# Design review: an antibody Fv against the Haemophilus influenzae ribonuclease P protein

The starting design was a 225-residue antibody Fv set across helices, strands and loops of the ribonuclease P protein component from Haemophilus influenzae. Every structure and binding effect described here was computed, not measured.

Target: MVKLNFSRELRLLTPIQFKNVFEQPFRASTPEITILARKNNLEHPRLGLTVAKKHLKRAHERNRIKRLVRESFRLSQHRLPAYDFVFVAKNGIGKLDNSAFAQILEKLWQRHIRLAQKS

Starting design: VH: EVQLVESGGVLVKPGGSLKLSCAASGFTFSFFFMSWVRQTPEKRLEWVATIYRTGNKKYYTDDVKGRFTVSRDNARNNLFLQMSHLRSEDTGIYYCSRGMSPHYADFWGRGTTLTVSS VL: DIQMTQSPTSLSVSVGETVTITCRISENVNNAVAWYQQKEGKSPQLLVYAASYLADGVPSRFSGSGSGTQYSLKINSLQSEDFGNYYCQHSYSNPHTFGGGTKVEIK

The two are predicted to dock like this:
Amino acid sequence: MVKLNFSRELRLLTPIQFKNVFEQPFRASTPEITILARKNNLEHPRLGLTVAKKHLKRAHERNRIKRLVRESFRLSQHRLPAYDFVFVAKNGIGKLDNSAFAQILEKLWQRHIRLAQKS
Amino acid sequence: EVQLVESGGVLVKPGGSLKLSCAASGFTFSFFFMSWVRQTPEKRLEWVATIYRTGNKKYYTDDVKGRFTVSRDNARNNLFLQMSHLRSEDTGIYYCSRGMSPHYADFWGRGTTLTVSS
Amino acid sequence: DIQMTQSPTSLSVSVGETVTITCRISENVNNAVAWYQQKEGKSPQLLVYAASYLADGVPSRFSGSGSGTQYSLKINSLQSEDFGNYYCQHSYSNPHTFGGGTKVEIK
């Protein structure tokens, strides 16, 4: 059964898990967003999020970004490789509407998928 | 370059046993899900089995459960299909395939032909 | 088991024509659909995964679409190398089922 939930097992939860990705990541970026990735030893992808206050001062905007990324990942999980992904918000991210944000996320997912197929 | 080379397909009598092999090269084998798919003489494609990256999860189509076992050797980059109690309807070309997920096969081998006939 | 009905079973077309192949599925498969091409004497090759995403290296004249219980593969301006068999597959649940195939041949 292709389940589309975002369960705890799909999350990066510890600083060590994030650090592991940051050490030697594959990177896909736009000016507003970076998605880092590193192969994992699991049977599924995982997602970690970083949305620093310096990029989005208001909590509701940080929560909007987190919700949009989680939703995009949740719906994409069965086409994504078994990598640990870290979403990194950058300057300018708050100016993106939901449609533009979704388009950028899809472009970055596609870049990681293509890179993984060649590994 | 990515390669998947199946072998072991032969003529076997009904009730017989056979082990198919698939040798993988040109990619990090242990990072990919692997599957067996067969093509009947009528050109229908039938999913047979999928084995997850570590080999800890294995799934089969219903009509081969209890007769076929999929396995992998990640140290030697080999995928296997052990078959027993073979039937004429098992006749076909057997392909091994890989995927980044268990849902989509992004590369297929050349196939090996199994004929089950008296 | 989930039923997959692929239509048409065959097409006779000329180079440059637009082809649409449809896969009807007995239940919602959450876009867990792939399309494969098999040229004569060759193994299958992935064209489309997750209903609408082109596999790497697939020409843009191919596109996948659909949701729920109906999915389509479209070939715009068919080329001579596009003749062969096309199969849809769902991977929503076990068993992963293929459609019966569509033979696309030269008119």
């Amino acid at each position: 059964m292709v389940k589309l939930n975002f369960s705890r097992e799909l999350r990066l939860l510890t600083p060590i898990q994030f650090k592991n990705v940051f050490e030697q990541p594959f990177r896909a970026s736009t000016p507003e967003i970076t998605i880092l990735a590193r192969k994992n030893n699991l049977e599924h992808p995982r997602l970690g999020l970083t949305v620093a206050k310096k990029h989005l001062k208001r909590a509701h905007e940080r929560n909007r970004i987190k919700r949009l990324v989680r939703e995009s990942f949740r719906l994409s999980q069965h086409r994504l490789p078994a990598y640990d992904f870290v979403f990194v918000a950058k300057n300018g991210i708050g100016k993106l509407d939901n449609s533009a944000f979704a388009q950028i996320l899809e472009k970055l997912w596609q870049r990681h998928i293509r890179l993984a197929q060649k590994s | 370059e990515v390669q998947l080379v199946e072998s072991g397909g032969v003529l076997v009598k009904p009730g017989g046993s056979l082990k198919l092999s698939c040798a993988a090269s040109g990619f990090t084998f242990s990072f990919f899900f692997m599957s067996w798919v067969r093509q009947t003489p009528e050109k229908r494609l039938e999913w047979v089995a999928t084995i997850y990256r570590t080999g800890n999860k294995k799934y089969y189509t219903d009509d081969v459960k209890g007769r076929f076992t999929v396995s992998r050797d990640n140290a030697r980059n080999n995928l296997f299909l052990q078959m027993s109690h073979l039937r004429s309807e098992d006749t076909g070309i057997y392909y091994c395939s890989r995927g980044m997920s268990p849902h989509y096969a992004d590369f297929w081998g050349r196939g090996t032909t199994l004929t089950v006939s008296s | 088991d989930i039923q997959m009905t692929q239509s048409p079973t065959s097409l006779s077309v000329s180079v440059g024509e637009t082809v649409t192949i449809t896969c009807r599925i007995s239940e919602n498969v959450n876009n867990a659909v792939a399309w494969y091409q098999q040229k004569e004497g060759k193994s299958p090759q992935l064209l489309v995964y997750a209903a609408s995403y082109l596999a790497d290296g697939v020409p843009s004249r191919f596109s996948g679409s659909g949701s729920g219980t109906q999915y389509s593969l479209k070939i715009n301006s068919l080329q001579s190398e596009d003749f062969g068999n096309y199969y849809c597959q769902h991977s929503y649940s076990n068993p992963h089922t293929f459609g019966g195939g569509t033979k696309v041949e030269i008119k």

Numbering is sequential along each chain and follows no antibody scheme. Binder residues are marked HC (heavy chain) or LC (light chain), and unmarked residues belong to the target.

CDR-H1 and CDR-H2 met the target from Lys39 to Glu43, while CDR-H3 lay across His78, Arg79, Pro81 and the C-terminal helix. The LC covered the N-terminus and also reached Arg79, Gln110, Ile113 and Arg114. Each variant was made from, and compared with, the best design so far, called the template.

## 1. HC T28E/Y104Q and LC Y49F

HC Thr28 grazed Ser119 and HC Tyr104 rested on Arg79. LC Tyr49 lay against Arg79 and Ile113 and hydrogen-bonded to Gln110. Grafting these edits onto the template greatly loosened its predicted grip.

No reliable pose emerged. Losing both an aromatic ring beside Arg79 and the hydroxyl that reached Gln110 may have been costly, but the edits could not be judged separately.

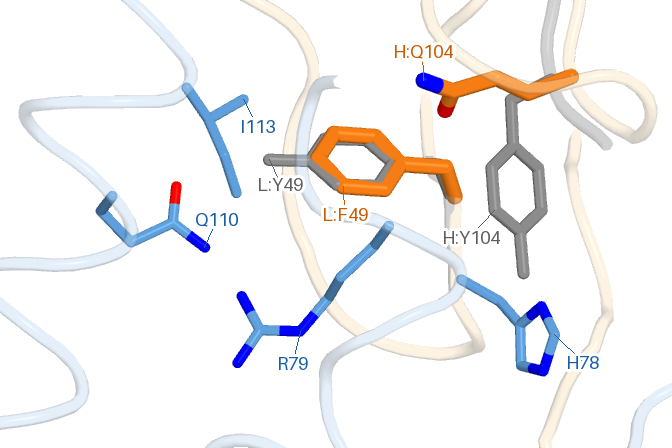
LC Y49F and HC Y104Q overlaid on the template's pose near His78, Arg79, Gln110 and Ile113, with old side chains gray, new ones orange and target residues blue. Throughout, dashed lines are the polar contacts of just the one model drawn; the text counts only contacts that most of the models share.

## 2. HC Y52K/M100V/H103F

HC Tyr52 leaned on Glu43 and HC His103 on His78, while HC Met100 touched Pro81, Ile113, Ala116 and Gln117. The model's estimate was that these edits weakened binding severely.

The variant could not be placed with confidence. Short, branched valine may have underfilled the methionine's site, though either other edit could have been responsible.

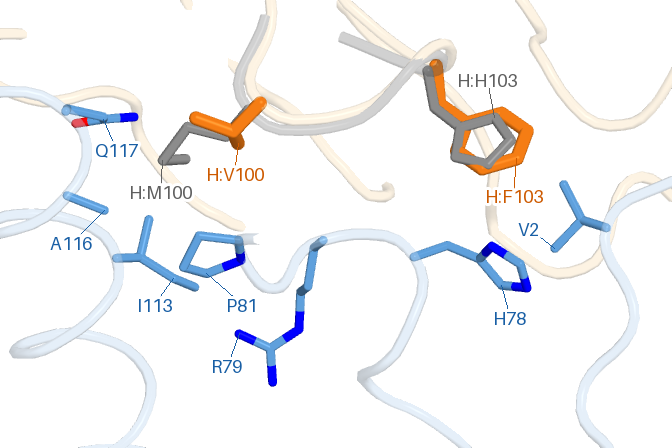
HC M100V/H103F overlaid on the template's pose near His78, Pro81, Ile113 and Ala116.

## 3. HC R53K/M100R/H103Y

HC Arg53 hydrogen-bonded to Asn40, Leu42 and Glu43, largely through backbone atoms, and touched Ala82. HC Met100 lay between Pro81 and the helix, and HC His103 against His78. Computationally, this variant bound far less favorably than the template.

Its pose was unresolved. A charge at the largely nonpolar HC 100 site was one plausible liability among the three edits.

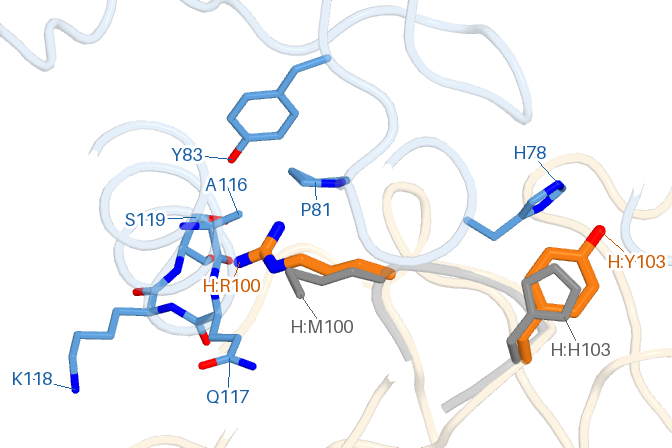
HC M100R/H103Y overlaid on the template's pose near His78, Pro81, Ala116 and Gln117.

## 4. LC A32I

LC Ala32, in CDR-L1, sat against Val2. Grafting isoleucine into this position improved the predicted grip, and the variant became the template.

LC Ile32 still touched Val2, probably offering it more hydrophobic surface. Elsewhere, HC Phe31 gained contacts with Pro81, Ala82 and Tyr83, so some benefit may have come from a reseating of the whole Fv.

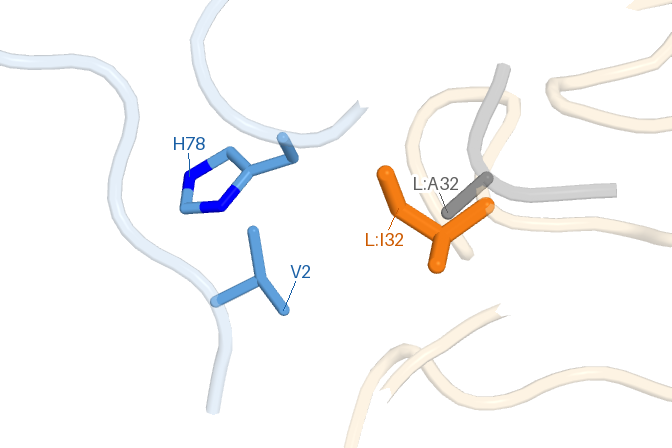
LC A32I with target Val2 and His78.

## 5. HC N56D and LC S91G/Y92L

HC Asn56 had no stable contact, and LC Ser91 only brushed Val2. LC Tyr92 lay against Met1 and Val2 and shared a backbone hydrogen bond with Val2. These edits were expected to leave binding about unchanged, so the template stayed.

The pose shifted, and both LC positions came away from the target. HC Phe31 traded its recent contacts for Ser119. Meanwhile HC Asp56 hydrogen-bonded to Asn41, HC Tyr52 also reached Asn41, and HC Phe33 reached Ala82. These gains may have balanced the losses.

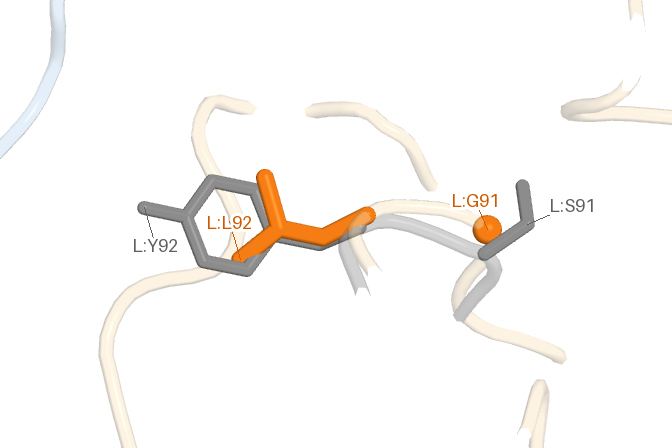
LC S91G/Y92L, with the old binder overlaid on the new pose and no target residue close enough to draw.

## 6. HC F27G/Y52F/R98I

HC Phe27 skimmed Ser119, HC Tyr52 rested on Glu43, and HC Arg98 hydrogen-bonded to the Gln117 backbone. In the computation, this variant bound much more poorly than the template.

No dependable pose was found. Isoleucine cannot make the arginine's side-chain hydrogen bond, and glycine may have loosened CDR-H1, but neither effect was isolated.

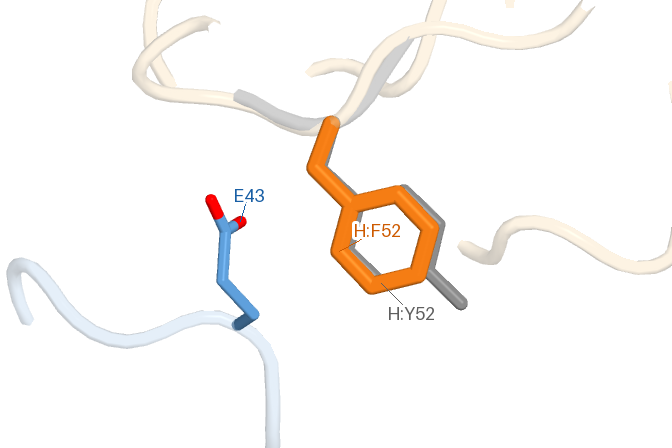
HC Y52F overlaid on the template's pose beside Glu43.

## 7. HC R98S and LC I32W/Y49T

HC Arg98 held the Gln117 backbone, LC Ile32 touched Val2, and LC Tyr49 lay along Arg79. Grafting in these edits sharply loosened the modelled grip.

The placement was again uncertain. Tryptophan may have been too bulky beside Val2, while serine and threonine may have been too short to replace the contacts at the other two sites.

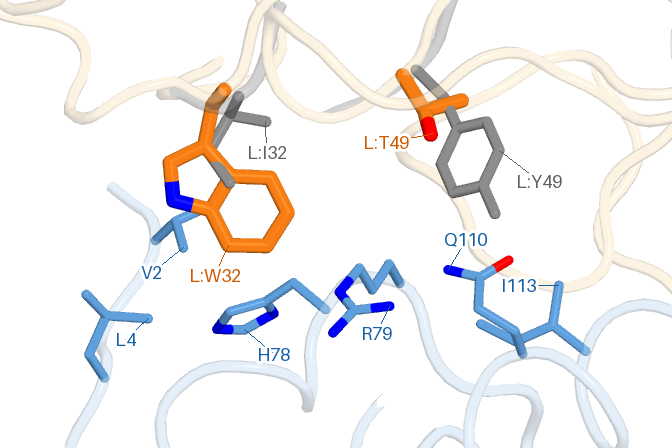
LC I32W/Y49T overlaid on the template's pose near Val2, Leu4, Arg79 and Gln110.

## 8. HC S30D/M100L/Y104F

HC Ser30 had no lasting contact. HC Met100 touched Pro81, Ile113, Ala116 and Gln117, and HC Tyr104 by now only grazed His78. The prediction was that these edits strengthened binding greatly, and all three were carried into the template.

HC Leu100 kept the methionine's partners except Ile113, HC Phe104 settled against Arg79, and HC Phe31 extended to Ala116. Leucine is hydrophobic but less flexible than methionine, and an aromatic face suits arginine's flat guanidinium group, so both may have helped. HC Asp30 made no steady contact, although its charge could have complemented this basic target. No edit could be credited alone.

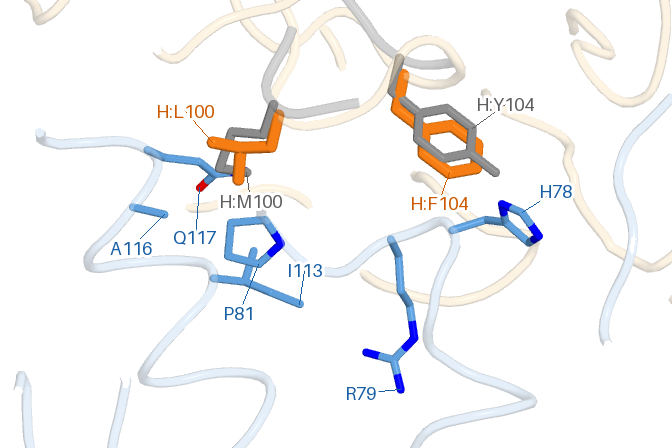
HC M100L/Y104F with target Arg79, Pro81, Ala116 and Gln117.

## 9. HC F27L/S101D and LC Y49D

HC Phe27 brushed Ser119, and HC Ser101 hydrogen-bonded to the His78 backbone. LC Tyr49 rested on Arg79 and bonded to Gln110. Computationally, the variant compared very unfavorably with the template.

LC Asp49 formed a salt bridge with Arg79 but lost Gln110. HC Asp101 touched His78 without the hydrogen bond, and HC Leu27 remained marginal. Other contacts appeared at Val2 and Gln117, but CDR-H2 lost its Ala82 contact and a backbone bond to Glu43. The new salt bridge apparently could not offset the losses.

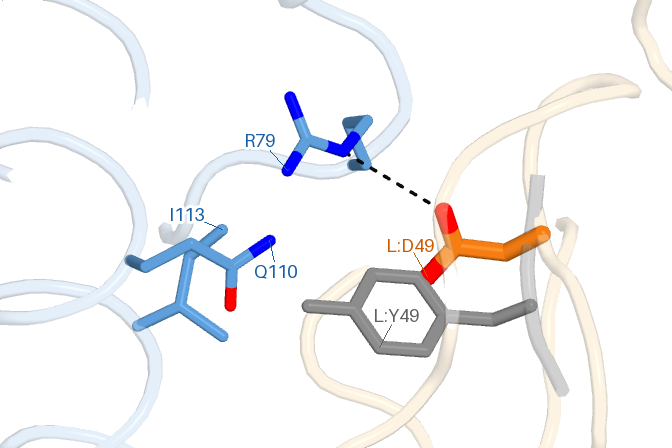
LC Y49D with target Arg79, Gln110 and Ile113.

## 10. HC P102I

HC Pro102, in CDR-H3, made no steady contact with the target. Grafting isoleucine here loosened the predicted grip substantially.

HC Ile102 found no partner either, while HC Phe31 lost Ala116 and HC Arg53 lost Ala82. These small changes hardly explained the drop. Proline restricts the backbone and may have held the loop in shape for its neighbors.

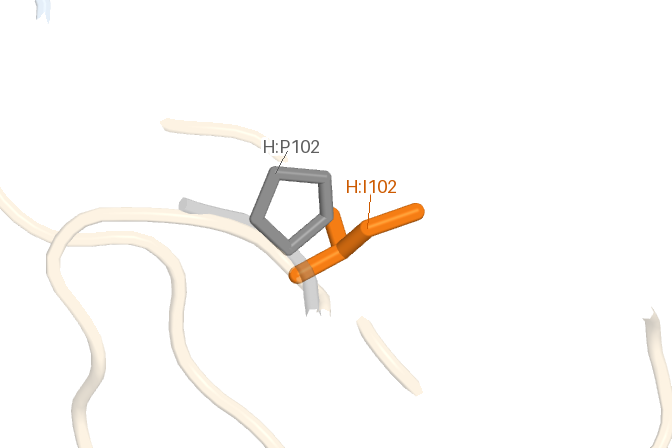
HC P102I, with no target residue close enough to draw.

## 11. HC R53K

HC Arg53 bonded to the Asn40 and Leu42 backbones, bonded to Glu43 through its own backbone, and lay against Glu43 and Ala82. Lysine here was expected to weaken binding considerably.

HC Lys53 kept those bonds and added one to the Ala82 backbone, but no longer packed against Glu43. LC Tyr49 regained Ile113, while HC Phe31 lost Pro81, Ala82 and Ala116. With the neighboring residues unchanged, arginine's broader end group may have seated the HC loops better.

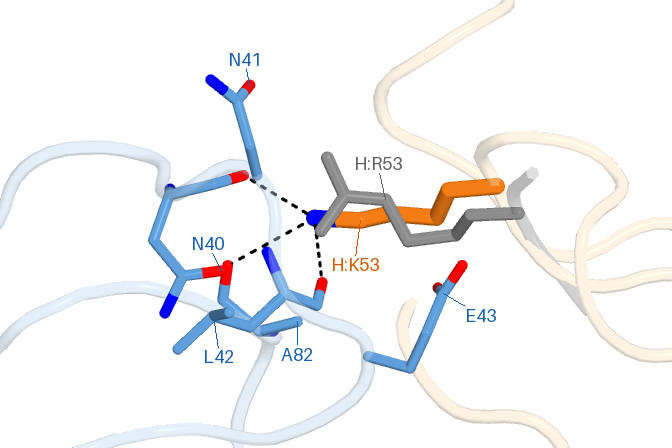
HC R53K with target Asn40, Leu42, Glu43 and Ala82.

## 12. HC Y52T/R53K/A105I

HC Tyr52 rested on Glu43, HC Arg53 held the Asn40 to Glu43 loop, and HC Ala105 had no stable contact. By computation, this variant bound comparably to the template, which was retained.

HC Thr52 still touched Glu43, and HC Lys53 lay against Lys39 and bonded to the Asn40 and Ala82 backbones. HC Phe31 exchanged Pro81, Ala82 and Ala116 for Phe26 and Ser119, and HC Phe33 reached Ala82. The accompanying edits thus appeared to offset the cost of R53K, perhaps through this rearrangement, although HC Ile105 itself had no steady contact.

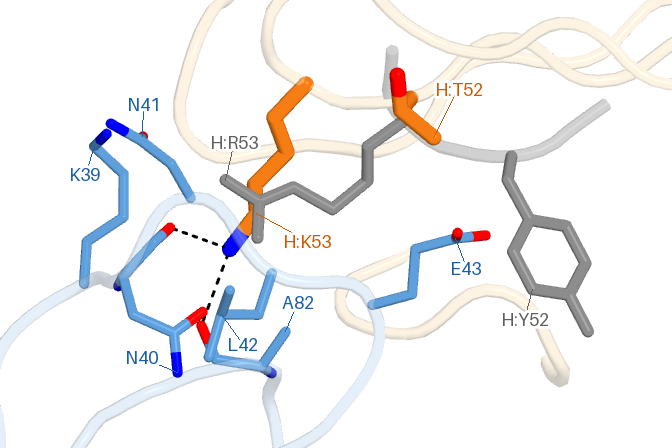
HC Y52T/R53K with target Lys39, Asn40, Glu43 and Ala82.

## 13. HC Y52R/F104Q and LC Y53D

HC Tyr52 touched Glu43 and HC Phe104 touched Arg79. LC Tyr53 hydrogen-bonded to Arg79 and lay against both it and Glu106. Grafting these edits onto the template left its predicted grip much looser.

No trustworthy pose resulted, despite charges that could in principle pair with Glu43 and Arg79. Removing two rings around Arg79 and placing an acid near Glu106 were both plausible causes.

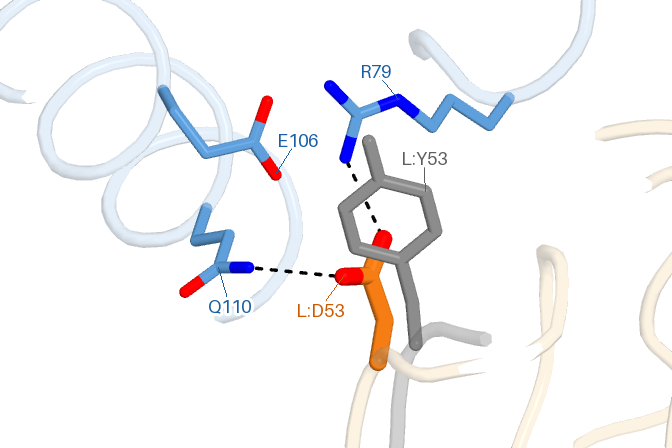
LC Y53D overlaid on the template's pose near Arg79, Glu106 and Gln110.

## 14. HC F31S/F104H and LC S91G

HC Phe31 spanned Lys39, Pro81, Ala82, Tyr83 and Ala116. HC Phe104 rested on Arg79, and LC Ser91 skimmed Val2. The model indicated that these edits weakened binding greatly.

HC Ser31 kept only Lys39, through a hydrogen bond, and HC His104 had no steady partner. LC Gly91 remained marginal. HC Asp30 gained a salt bridge with Lys39, but HC Arg53 slipped from Glu43 and Ala82. The polar gains probably could not replace the packing of the two phenylalanines.

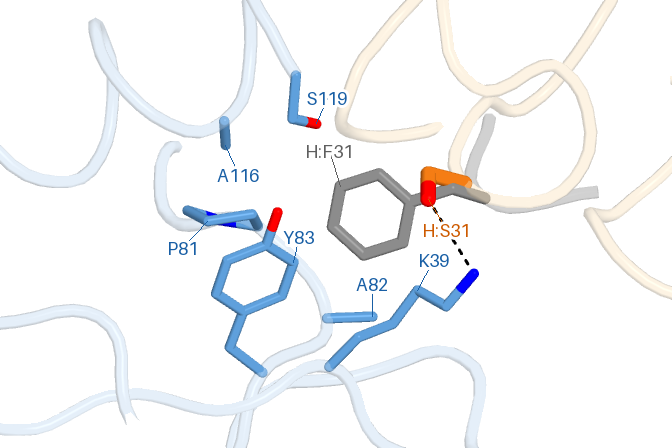
HC F31S with target Lys39, Pro81, Ala82, Tyr83 and Ala116.

## 15. HC Y52T

HC Tyr52, in CDR-H2, lay against Glu43. Computationally, the threonine variant bound less favorably than the template.

HC Thr52 kept that contact, and HC Phe33 and HC Arg53 made new ones with Ala82. However, HC Phe31 left Pro81, Ala82 and Tyr83 for Ser119, suggesting that the larger tyrosine helped position the loops. Y52T and R53K were each unfavorable alone, so the parity in variant 12 implied help from A105I or an interaction among the edits.

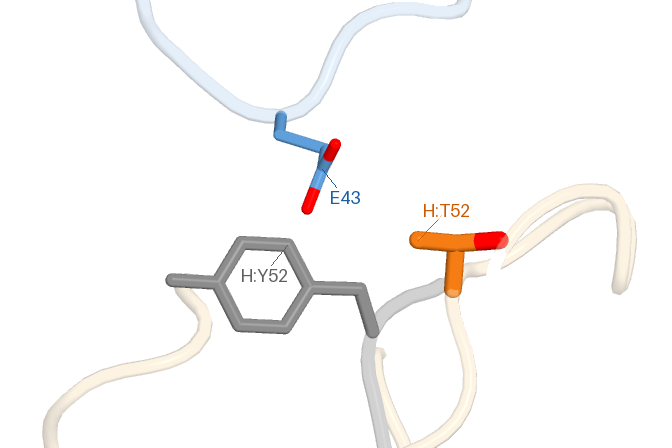
HC Y52T with target Glu43.

## The final design and what the target wants

The best design was variant 8, carrying LC A32I and HC S30D/M100L/Y104F. It was predicted to bind far better than the start, with a confidently modelled interface.

Final design: VH: EVQLVESGGVLVKPGGSLKLSCAASGFTFDFFFMSWVRQTPEKRLEWVATIYRTGNKKYYTDDVKGRFTVSRDNARNNLFLQMSHLRSEDTGIYYCSRGLSPHFADFWGRGTTLTVSS VL: DIQMTQSPTSLSVSVGETVTITCRISENVNNIVAWYQQKEGKSPQLLVYAASYLADGVPSRFSGSGSGTQYSLKINSLQSEDFGNYYCQHSYSNPHTFGGGTKVEIK

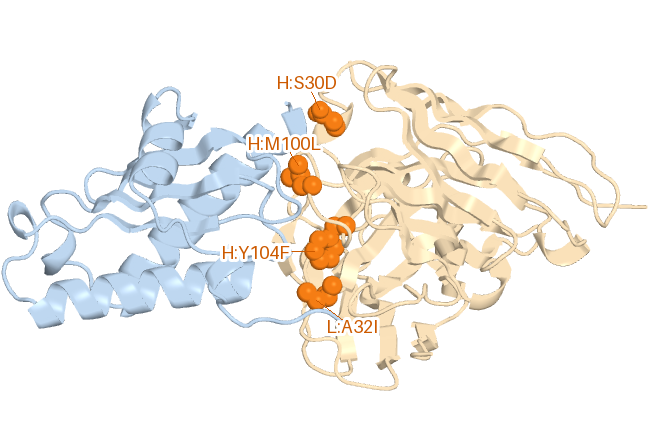
The final complex, with the target pale blue, the binder pale orange and side chains that differ from the start as orange spheres.

The predictions favored hydrophobic coverage: isoleucine at LC 32 against Val2, phenylalanine at HC 31 across Pro81, Ala82 and Tyr83, and leucine at HC 100 between Pro81 and the C-terminal helix. Around Arg79 they favored aromatic rings, namely HC Phe104, LC Tyr49 and LC Tyr53. Of these preferences, only LC Ile32 was tested alone.

Single edits also supported keeping HC Tyr52 and HC Arg53 at the Asn40 to Glu43 loop, and HC Pro102 within CDR-H3. The favored design retained hydrogen bonds from HC Thr54 to Glu43, HC Arg98 to Gln117, HC Ser101 to His78 and LC Tyr49 to Gln110. LC Tyr92 covered the N-terminus, though one shifted pose tolerated its loss.

The predictions disfavored variants that traded the rings at HC 31 or around Arg79 for polar or charged residues, even when a salt bridge formed. Valine or arginine at HC 100 and tryptophan at LC 32 appeared only in poorly rated combinations, so they remained suspect without being individually ruled out.